Designing a minibinder for a Chitinophaga terrae outer membrane beta-barrel protein

A membrane barrel poses a mixed chemical problem: greasy side chains, charged groups and polar backbone lie close together, and a binder must suit whichever it covers. The target here is an outer membrane beta-barrel protein from Chitinophaga terrae.

Target sequence: MKNTTVVKFTLLLSMLTPASQLLAQQSNANVNTIRVTGYAGIMHPIVTFGNDGAKFNFNGAYTGGLVTGINLWKSQRVGFSFETVGIITTGNGTSKMSKLLLHPGLLIGLGNGFTLANRAALETSGRYGVTAVLNKVIVKKKDHSYFIALPIPARFGNNLPSTVGVGFQFGLSF

Starting 69-residue binder: VEVIVEVEDDDDVEDDDTTATIEEDKDEDGTTIRVRLRGKGNTKTKLLLAEFVKTHLKLIFSFLSLLFS

This is the structural model for those sequences.
């Protein structure tokens, strides 16, 4: 039994279990309300640290992500999010979607427009990991809000060195 | 699992947030998840949110199905 398979299963189970409990609780409680938002944005990797030191995103090619997701808030303090990221790599005059990132997570409301998200990460590339995200609503309007975020991804597996990165996200929620 | 997301018409919406009421209906044909969205915002914004909710809930249930296969 390979360690990477057990880790992937454990991460998936640990993030999907809260979603199942939230949905089941809503059904069993007959009439409960959950605050719901959708969002879309751009994720911009900046630097990735690995066994060979730092690698910056603009060294010969650019990688970015198109982010879509939903947030399901049980209260102002605790929620669940499911996010998908289409990873797009651009270089040599071409652009293509190189992988998909599946990003379930737990949301912790910190007040004053701040949210901490703790996400499990599964990529179609075979990499897996976790991502801590600090999110801040910067402009709130009647029907939508604009946000920025600081994701810190840790990635493992696929016979590549473990990495920790820093990125930036900008988007809107509705 | 079938996911149906509906936007409620509401004449007196004073809430700042969109909320969802989720119902699960199990019968011999399968499970249906109904999500009713109520809140502020124009119709286009609510419809966009409904599509996002429908899409991402389907992804969640697809993941759960893989775990049980």

All structures and binding changes here are computed, not measured. Each variant makes its swaps in the incumbent, the best design so far. Residues belong to the binder unless introduced as the target's.

1. Problem: In the helix, L48 touches target F174, I60 target F82, and F63 target F82 and L102. Does L48M+I60W+F63V reduce binding? Solution: Yes, predicted binding falls. W60 adds target L16 and P104, but positions 56, 59 and 63 all lose target F82. The bulky tryptophan may crowd its neighbours off that ring.

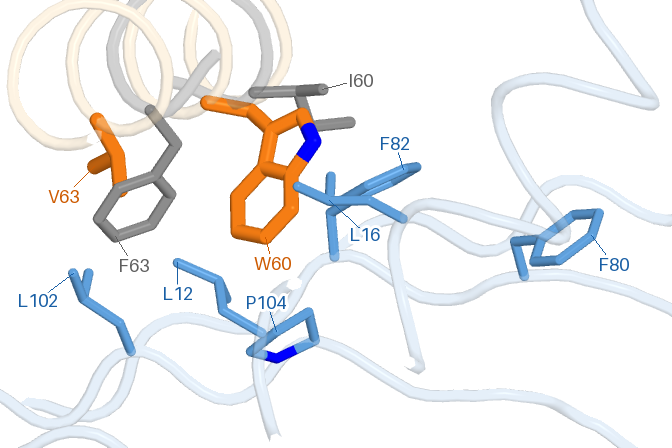
I60W and F63V near target L16, F82 and L102, with old side chains gray, new ones orange and target residues blue. Dashes in these pictures mark polar contacts in a single prediction; the discussion ignores those that don't recur across predictions.

2. Problem: Loop residue D17 forms a salt bridge with target R35; E28 and E51 have no steady partner. What's the verdict on D17E+E28D+E51P? Solution: Unfavourable, with weaker predicted binding. No reliable pose emerges. Proline lacks a backbone amide hydrogen and may disrupt the helix at 51.

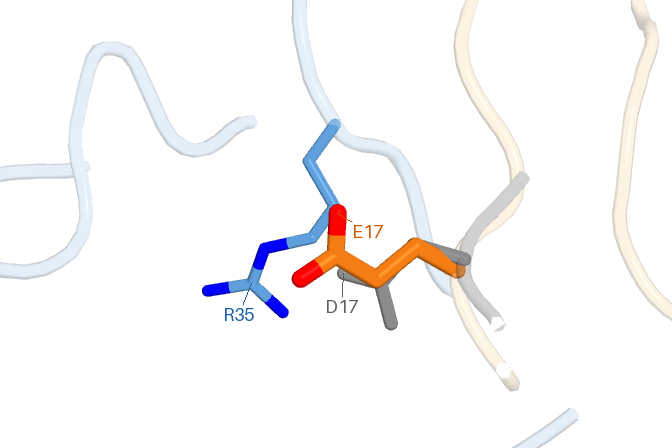
D17E beside target R35.

3. Problem: Strand residue E24 grazes target S27, loop residue N42 hydrogen-bonds to target D143, and helical L57 has no regular contact. Does E24V+N42S+L57F strengthen the binder's hold? Solution: No, modelled binding stays roughly where it was, and the incumbent remains. S42 adds a backbone hydrogen bond to target D143 and F57 meets target L23, I70 and L72, yet these contacts bring no net gain.

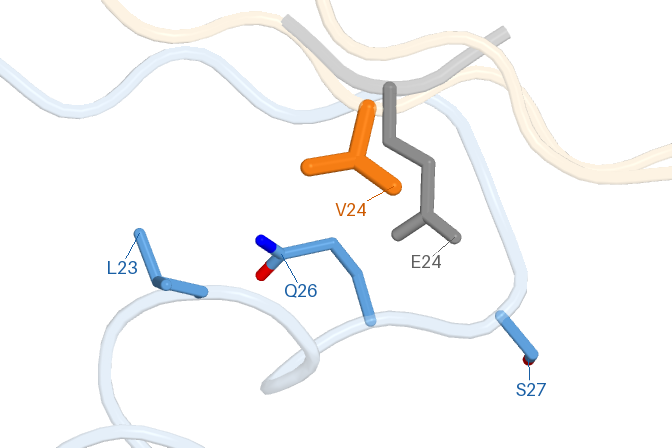
E24V near target L23, Q26 and S27.

4. Problem: Along the helix, L49 lies against target V36, T37 and F174, L59 meets target F82, and L57 is unengaged. Is binding enhanced by L49V+L57A+L59N? Solution: No, it is predicted to be greatly diminished. The binder cannot be placed confidently; stripping hydrophobic surface from the helix is a plausible cause.

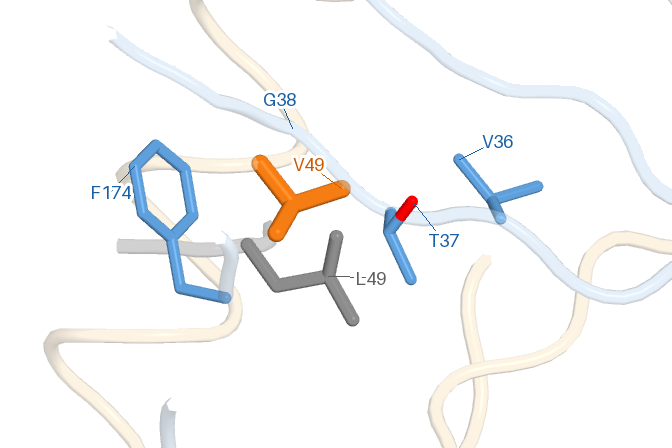
L49V near target V36, T37 and F174.

5. Problem: T18 pairs its strand backbone with target V36, loop residue K40 brushes target D143, and L49 touches target V36, T37 and F174. Is T18L+K40Y+L49I an upgrade over the incumbent? Solution: No, it's a large predicted downgrade. With no dependable pose, contacts cannot explain why.

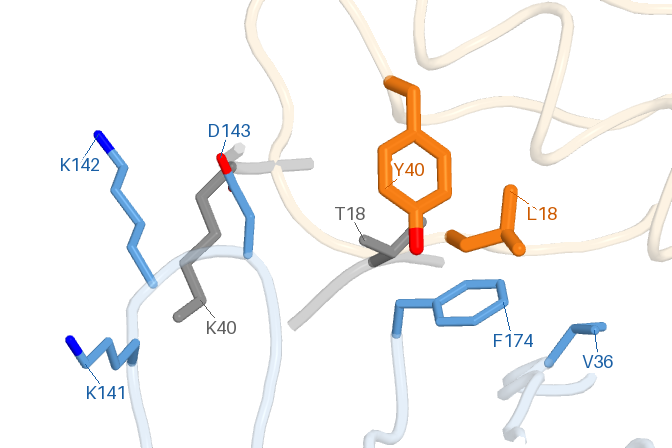
T18L and K40Y near target V36, K142 and D143.

6. Problem: On the pairing strand, T19 touches target T33 and R35, and E24 grazes target S27; helical L47 has no partner. Does T19I+E24V+L47Q reduce binding? Solution: No, predicted binding increases, making this the incumbent. I19 keeps both partners, V24 settles against target S27, and Q47 stays free. Isoleucine and valine suit strands and may steady this one, although E24V also appears in neutral variant 3.

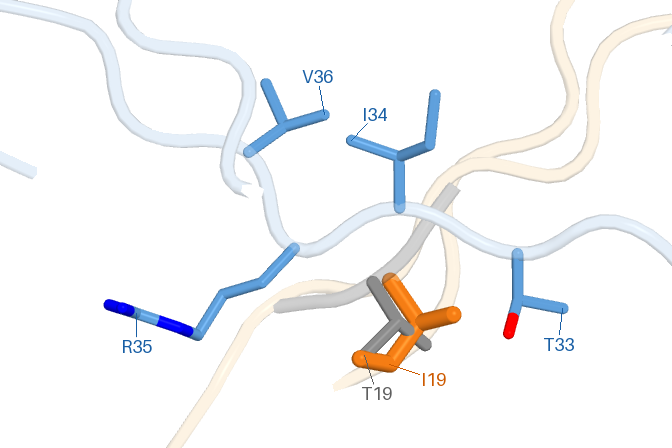
T19I beside target T33 and R35.

7. Problem: Strand residue T21 skims target N32 and T33; E14, I33 and L57 lack steady contacts. What's the verdict on E14P+T21D+I33V+L57F? Solution: Favourable: computed binding improves, and all four swaps carry forward. D21 grazes target V31, F57 covers target I70 and L72, and F52 gains target Y39. The added nonpolar packing may help, but variant 3 contains L57F without benefit, so context or the other swaps probably matter.

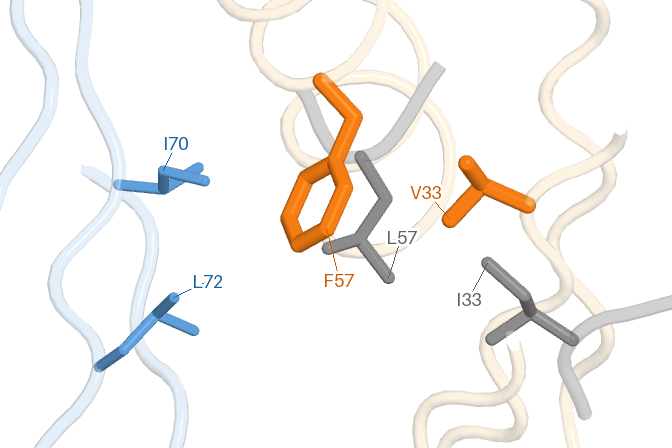
L57F and I33V with target I70 and L72.

8. Problem: D21 grazes target V31, L48 touches target F174, L59 meets target F82, and F68 is free near the helix end. Does D21R+L48V+L59F+F68L strengthen the hold? Solution: No, predicted binding gets much weaker. V48 retains target F174 and R21 brushes target Q26 and N32, while F59 trades target F82 for T84. Losing that aromatic partner may be costly.

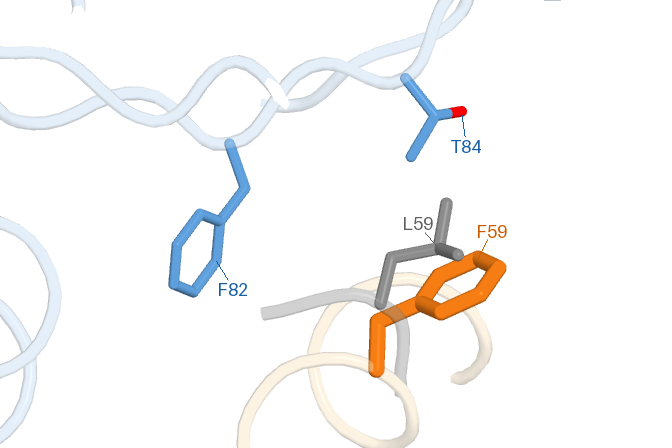
L59F near target F82 and T84.

9. Problem: I19 rests on target T33 and R35, L59 on target F82, and strand residue K26 on nothing steadily. Is binding enhanced by I19M+K26L+L59W? Solution: No, modelled binding is sharply diminished. W59 adds target L102, P104 and a hydrogen bond to target T84, while M19 reaches target T37 and W73. The pose shifts, with A20 pairing to target V36 instead of I34. This slipped strand register may outweigh the added contacts.

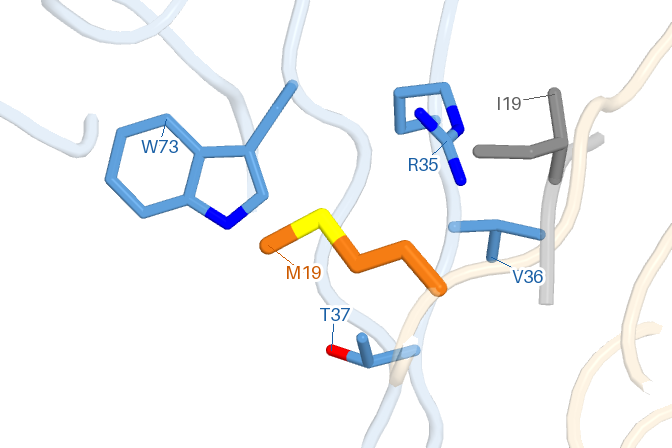
I19M near target R35, T37 and W73, with the old binder laid onto the new pose.

10. Problem: A20 pairs with the backbone of target I34. L49 touches target V36, T37 and F174; F52, target Y39, A40, T68 and F174; and L59, target F82. Is A20P+L49R+F52Y+L59E an upgrade? Solution: No, it's a steep computed downgrade. No trustworthy pose results. Proline probably breaks the strand pairing, and the new charges likely suit their greasy surroundings poorly.

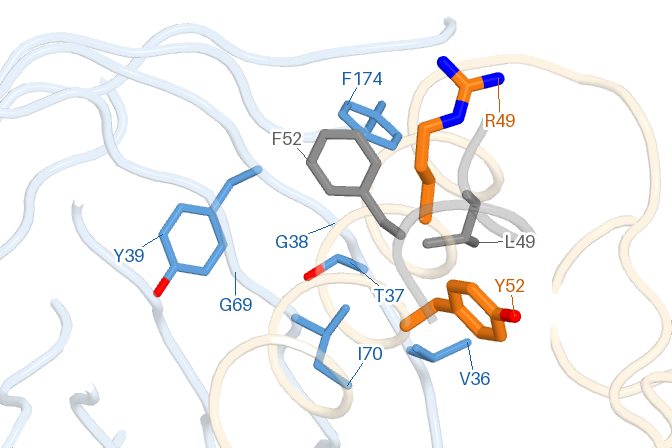
F52Y and L49R laid onto the earlier pose, near target V36, Y39 and F174.

11. Problem: I19 contacts target T33 and R35, D21 skims target V31, and helical L64 now has no steady partner. Does I19W+D21T+L64S reduce binding? Solution: Yes, predicted binding drops greatly. The pose is uncertain; tryptophan may overcrowd the strand, or serine may weaken the helix.

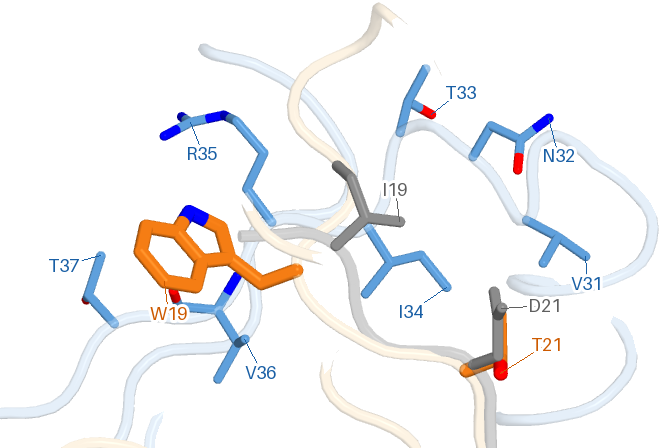
I19W and D21T laid onto the earlier pose, near target V31, T33 and R35.

12. Problem: I19 touches target T33 and R35, and F52 target Y39, A40, T68 and F174. H56 hydrogen-bonds to target T68 and lies against target G69, I70 and F82. What's the verdict on I19A+F52V+H56K? Solution: Neutral. Predicted binding is about unchanged, so the incumbent stays. A19 makes only glancing contact, V52 meets target I70 and F174, and K56 keeps histidine's packing while hydrogen-bonding to target T68 and T84. Lysine's long stem and polar tip may offset packing lost elsewhere.

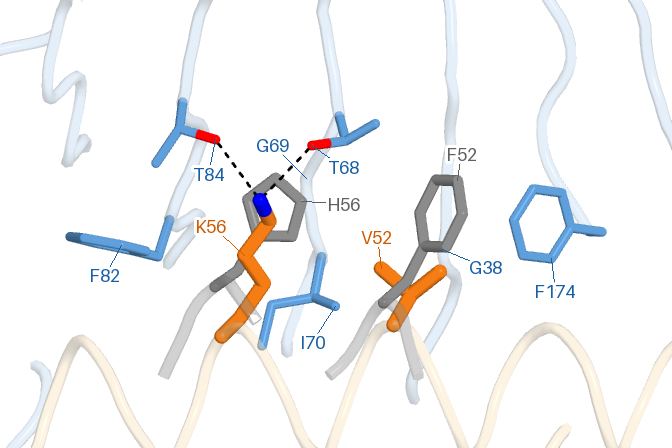
H56K and F52V near target T68, I70, T84 and F174.

13. Problem: Helical T45 and L48 both lean on target F174; K26 is unengaged. Does K26M+T45N+L48E strengthen the hold? Solution: No, computed binding gets far weaker. N45 bonds to the backbone of target D143, but E48 scarcely reaches target F174, L49 loses target V36, and H56 loses a hydrogen bond to target T68. A carboxylate is probably a poor substitute for leucine against an aromatic ring.

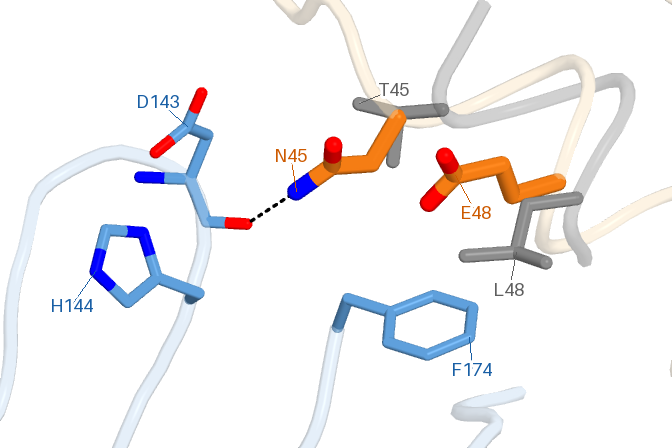
T45N and L48E near target D143 and F174.

14. Problem: Loop residue D16 touches target K142; E28 and F68 lack partners. Is binding enhanced by D16E+E28K+F68H? Solution: No, predicted binding is essentially unaltered, and the swaps are dropped. E16 forms a salt bridge with target K140, perhaps worth little in a flexible loop.

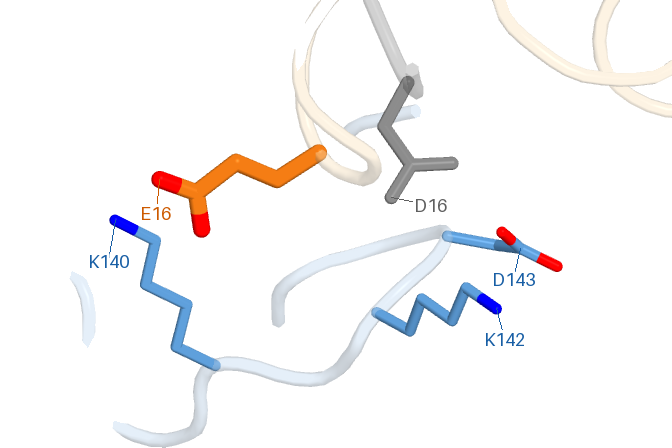
D16E near target K140 and K142.

15. Problem: D16 touches target K142, D21 grazes target V31, and F63 meets target L102. H56 bonds to target T68 amid target G69, I70 and F82. Is D16W+D21M+H56T+F63M an upgrade? Solution: No, it's a modelled downgrade. W16 adds target D143 and M63 target L12, but T56 keeps only target I70 and F82. Threonine seems too short to preserve the hydrogen bonds.

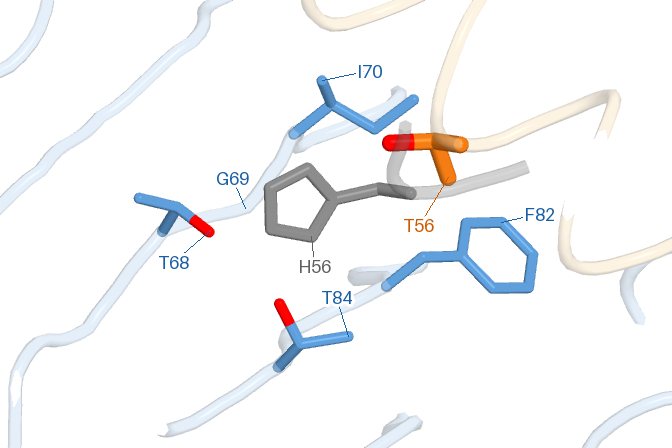
H56T near target T68, I70 and F82.

16. Problem: In the loop before the helix, G41 is free and N42 bonds to target D143; L49 touches target V36, T37 and F174. Does G41Q+N42S+L49T reduce binding? Solution: No, predicted binding increases, and this becomes the incumbent. Q41 rests against target D143, S42 adds a backbone hydrogen bond to it, and T49 bonds to the backbone of target F174. D16 also gains a salt bridge with target K140. This polar network plausibly outweighs some lost packing, though no swap is isolated.

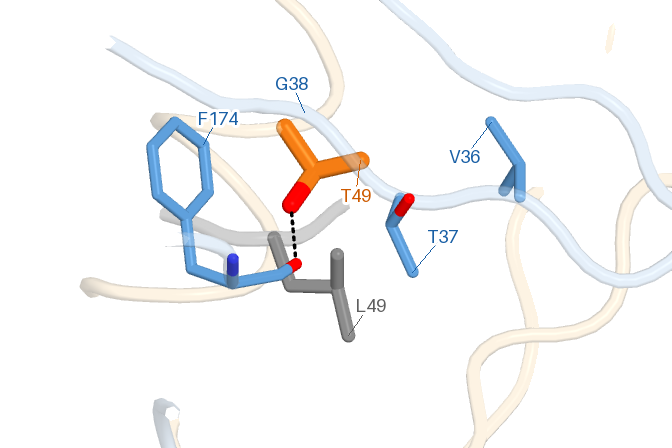
L49T near target V36, T37 and F174.

17. Problem: Helical T55, S65 and F68 make no lasting target contact. What's the verdict on T55V+S65D+F68M? Solution: Favourable: computed binding improves, and the swaps are kept. The new residues are equally unengaged, so direct contacts offer no explanation. I60 gains target F80 and F63 target L16, while I19 loses target T33, suggesting that the helix settles differently.

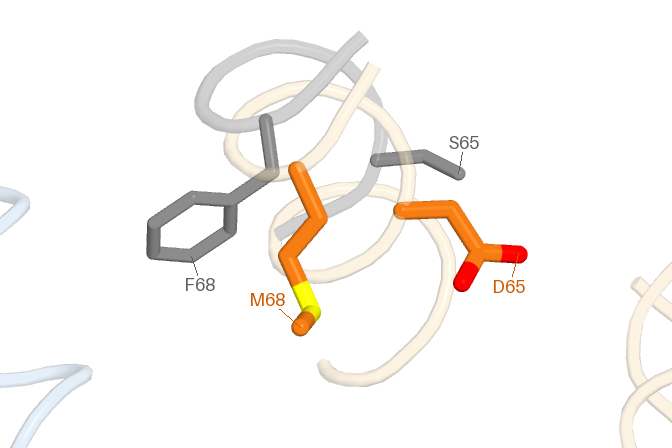
F68M and S65D, with the old binder laid onto the new pose and no target residue close enough to draw.

18. Problem: Strand residue L37 brushes target V36, and T45 bonds to target D143. H56 bonds to the backbone of target T68, and F57 covers target L23, I70 and L72. Does L37H+T45Y+H56I+F57Q strengthen the hold? Solution: No, predicted binding gets much weaker. No convincing pose remains, possibly because hydrogen bonds and aromatic packing are removed together.

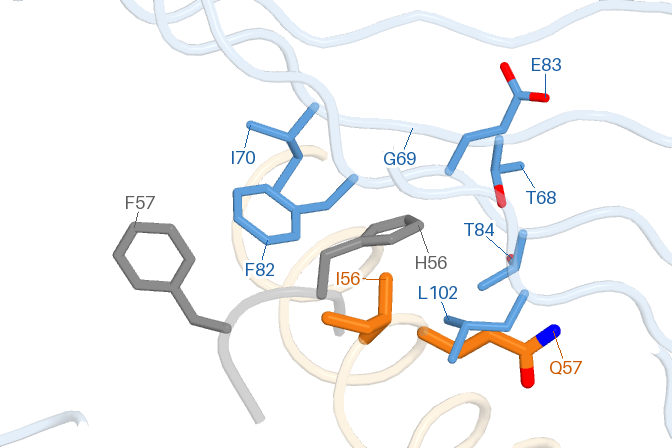
H56I and F57Q near target T68, I70 and F82.

The best design is variant 17, which accumulates the swaps of variants 6, 7, 16 and 17. It is predicted to bind far better than the start, with a confidently modelled interface.

Final sequence: VEVIVEVEDDDDVPDDDTIADIEVDKDEDGTTVRVRLRGKQSTKTKQLTAEFVKVHFKLIFSFLDLLMS

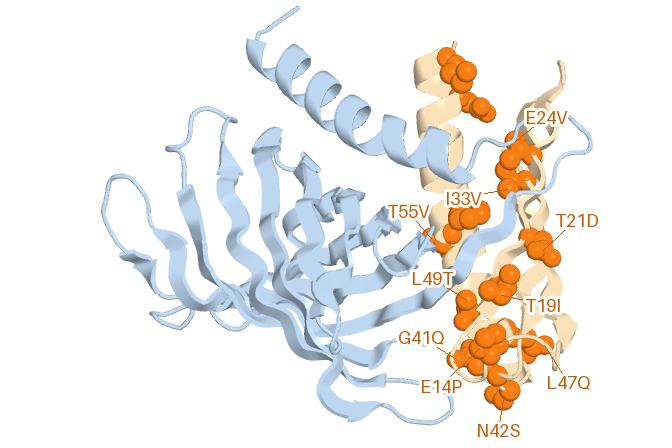
The final complex, with the target pale blue, the binder pale orange and side chains that differ from the start as orange spheres.

The predictions favour three features. First, binder positions 18, 20 and 22 pair their backbones with target V36, I34 and N32, while isoleucine at 19 rests on target R35. Second, polar residues hold the region around the helix start: Q41, S42 and T45 at target D143, T49 at the backbone of target F174, and an acid at 16 near target K140. Third, a hydrophobic helix sets L48 and F52 on target F174, F57 on target I70 and L72, and L59, I60 and F63 on target F82, while F61, L64 and L67 meet the target's helical residues. Within this helix, position 56 appears to want a hydrogen-bond donor with reach, such as histidine or lysine.

The predictions disfavour proline in the pairing strand or helix, bulkier residues at 19, charges at 48 or 49, and replacing L59. Because swaps always come in groups, each preference remains an inference.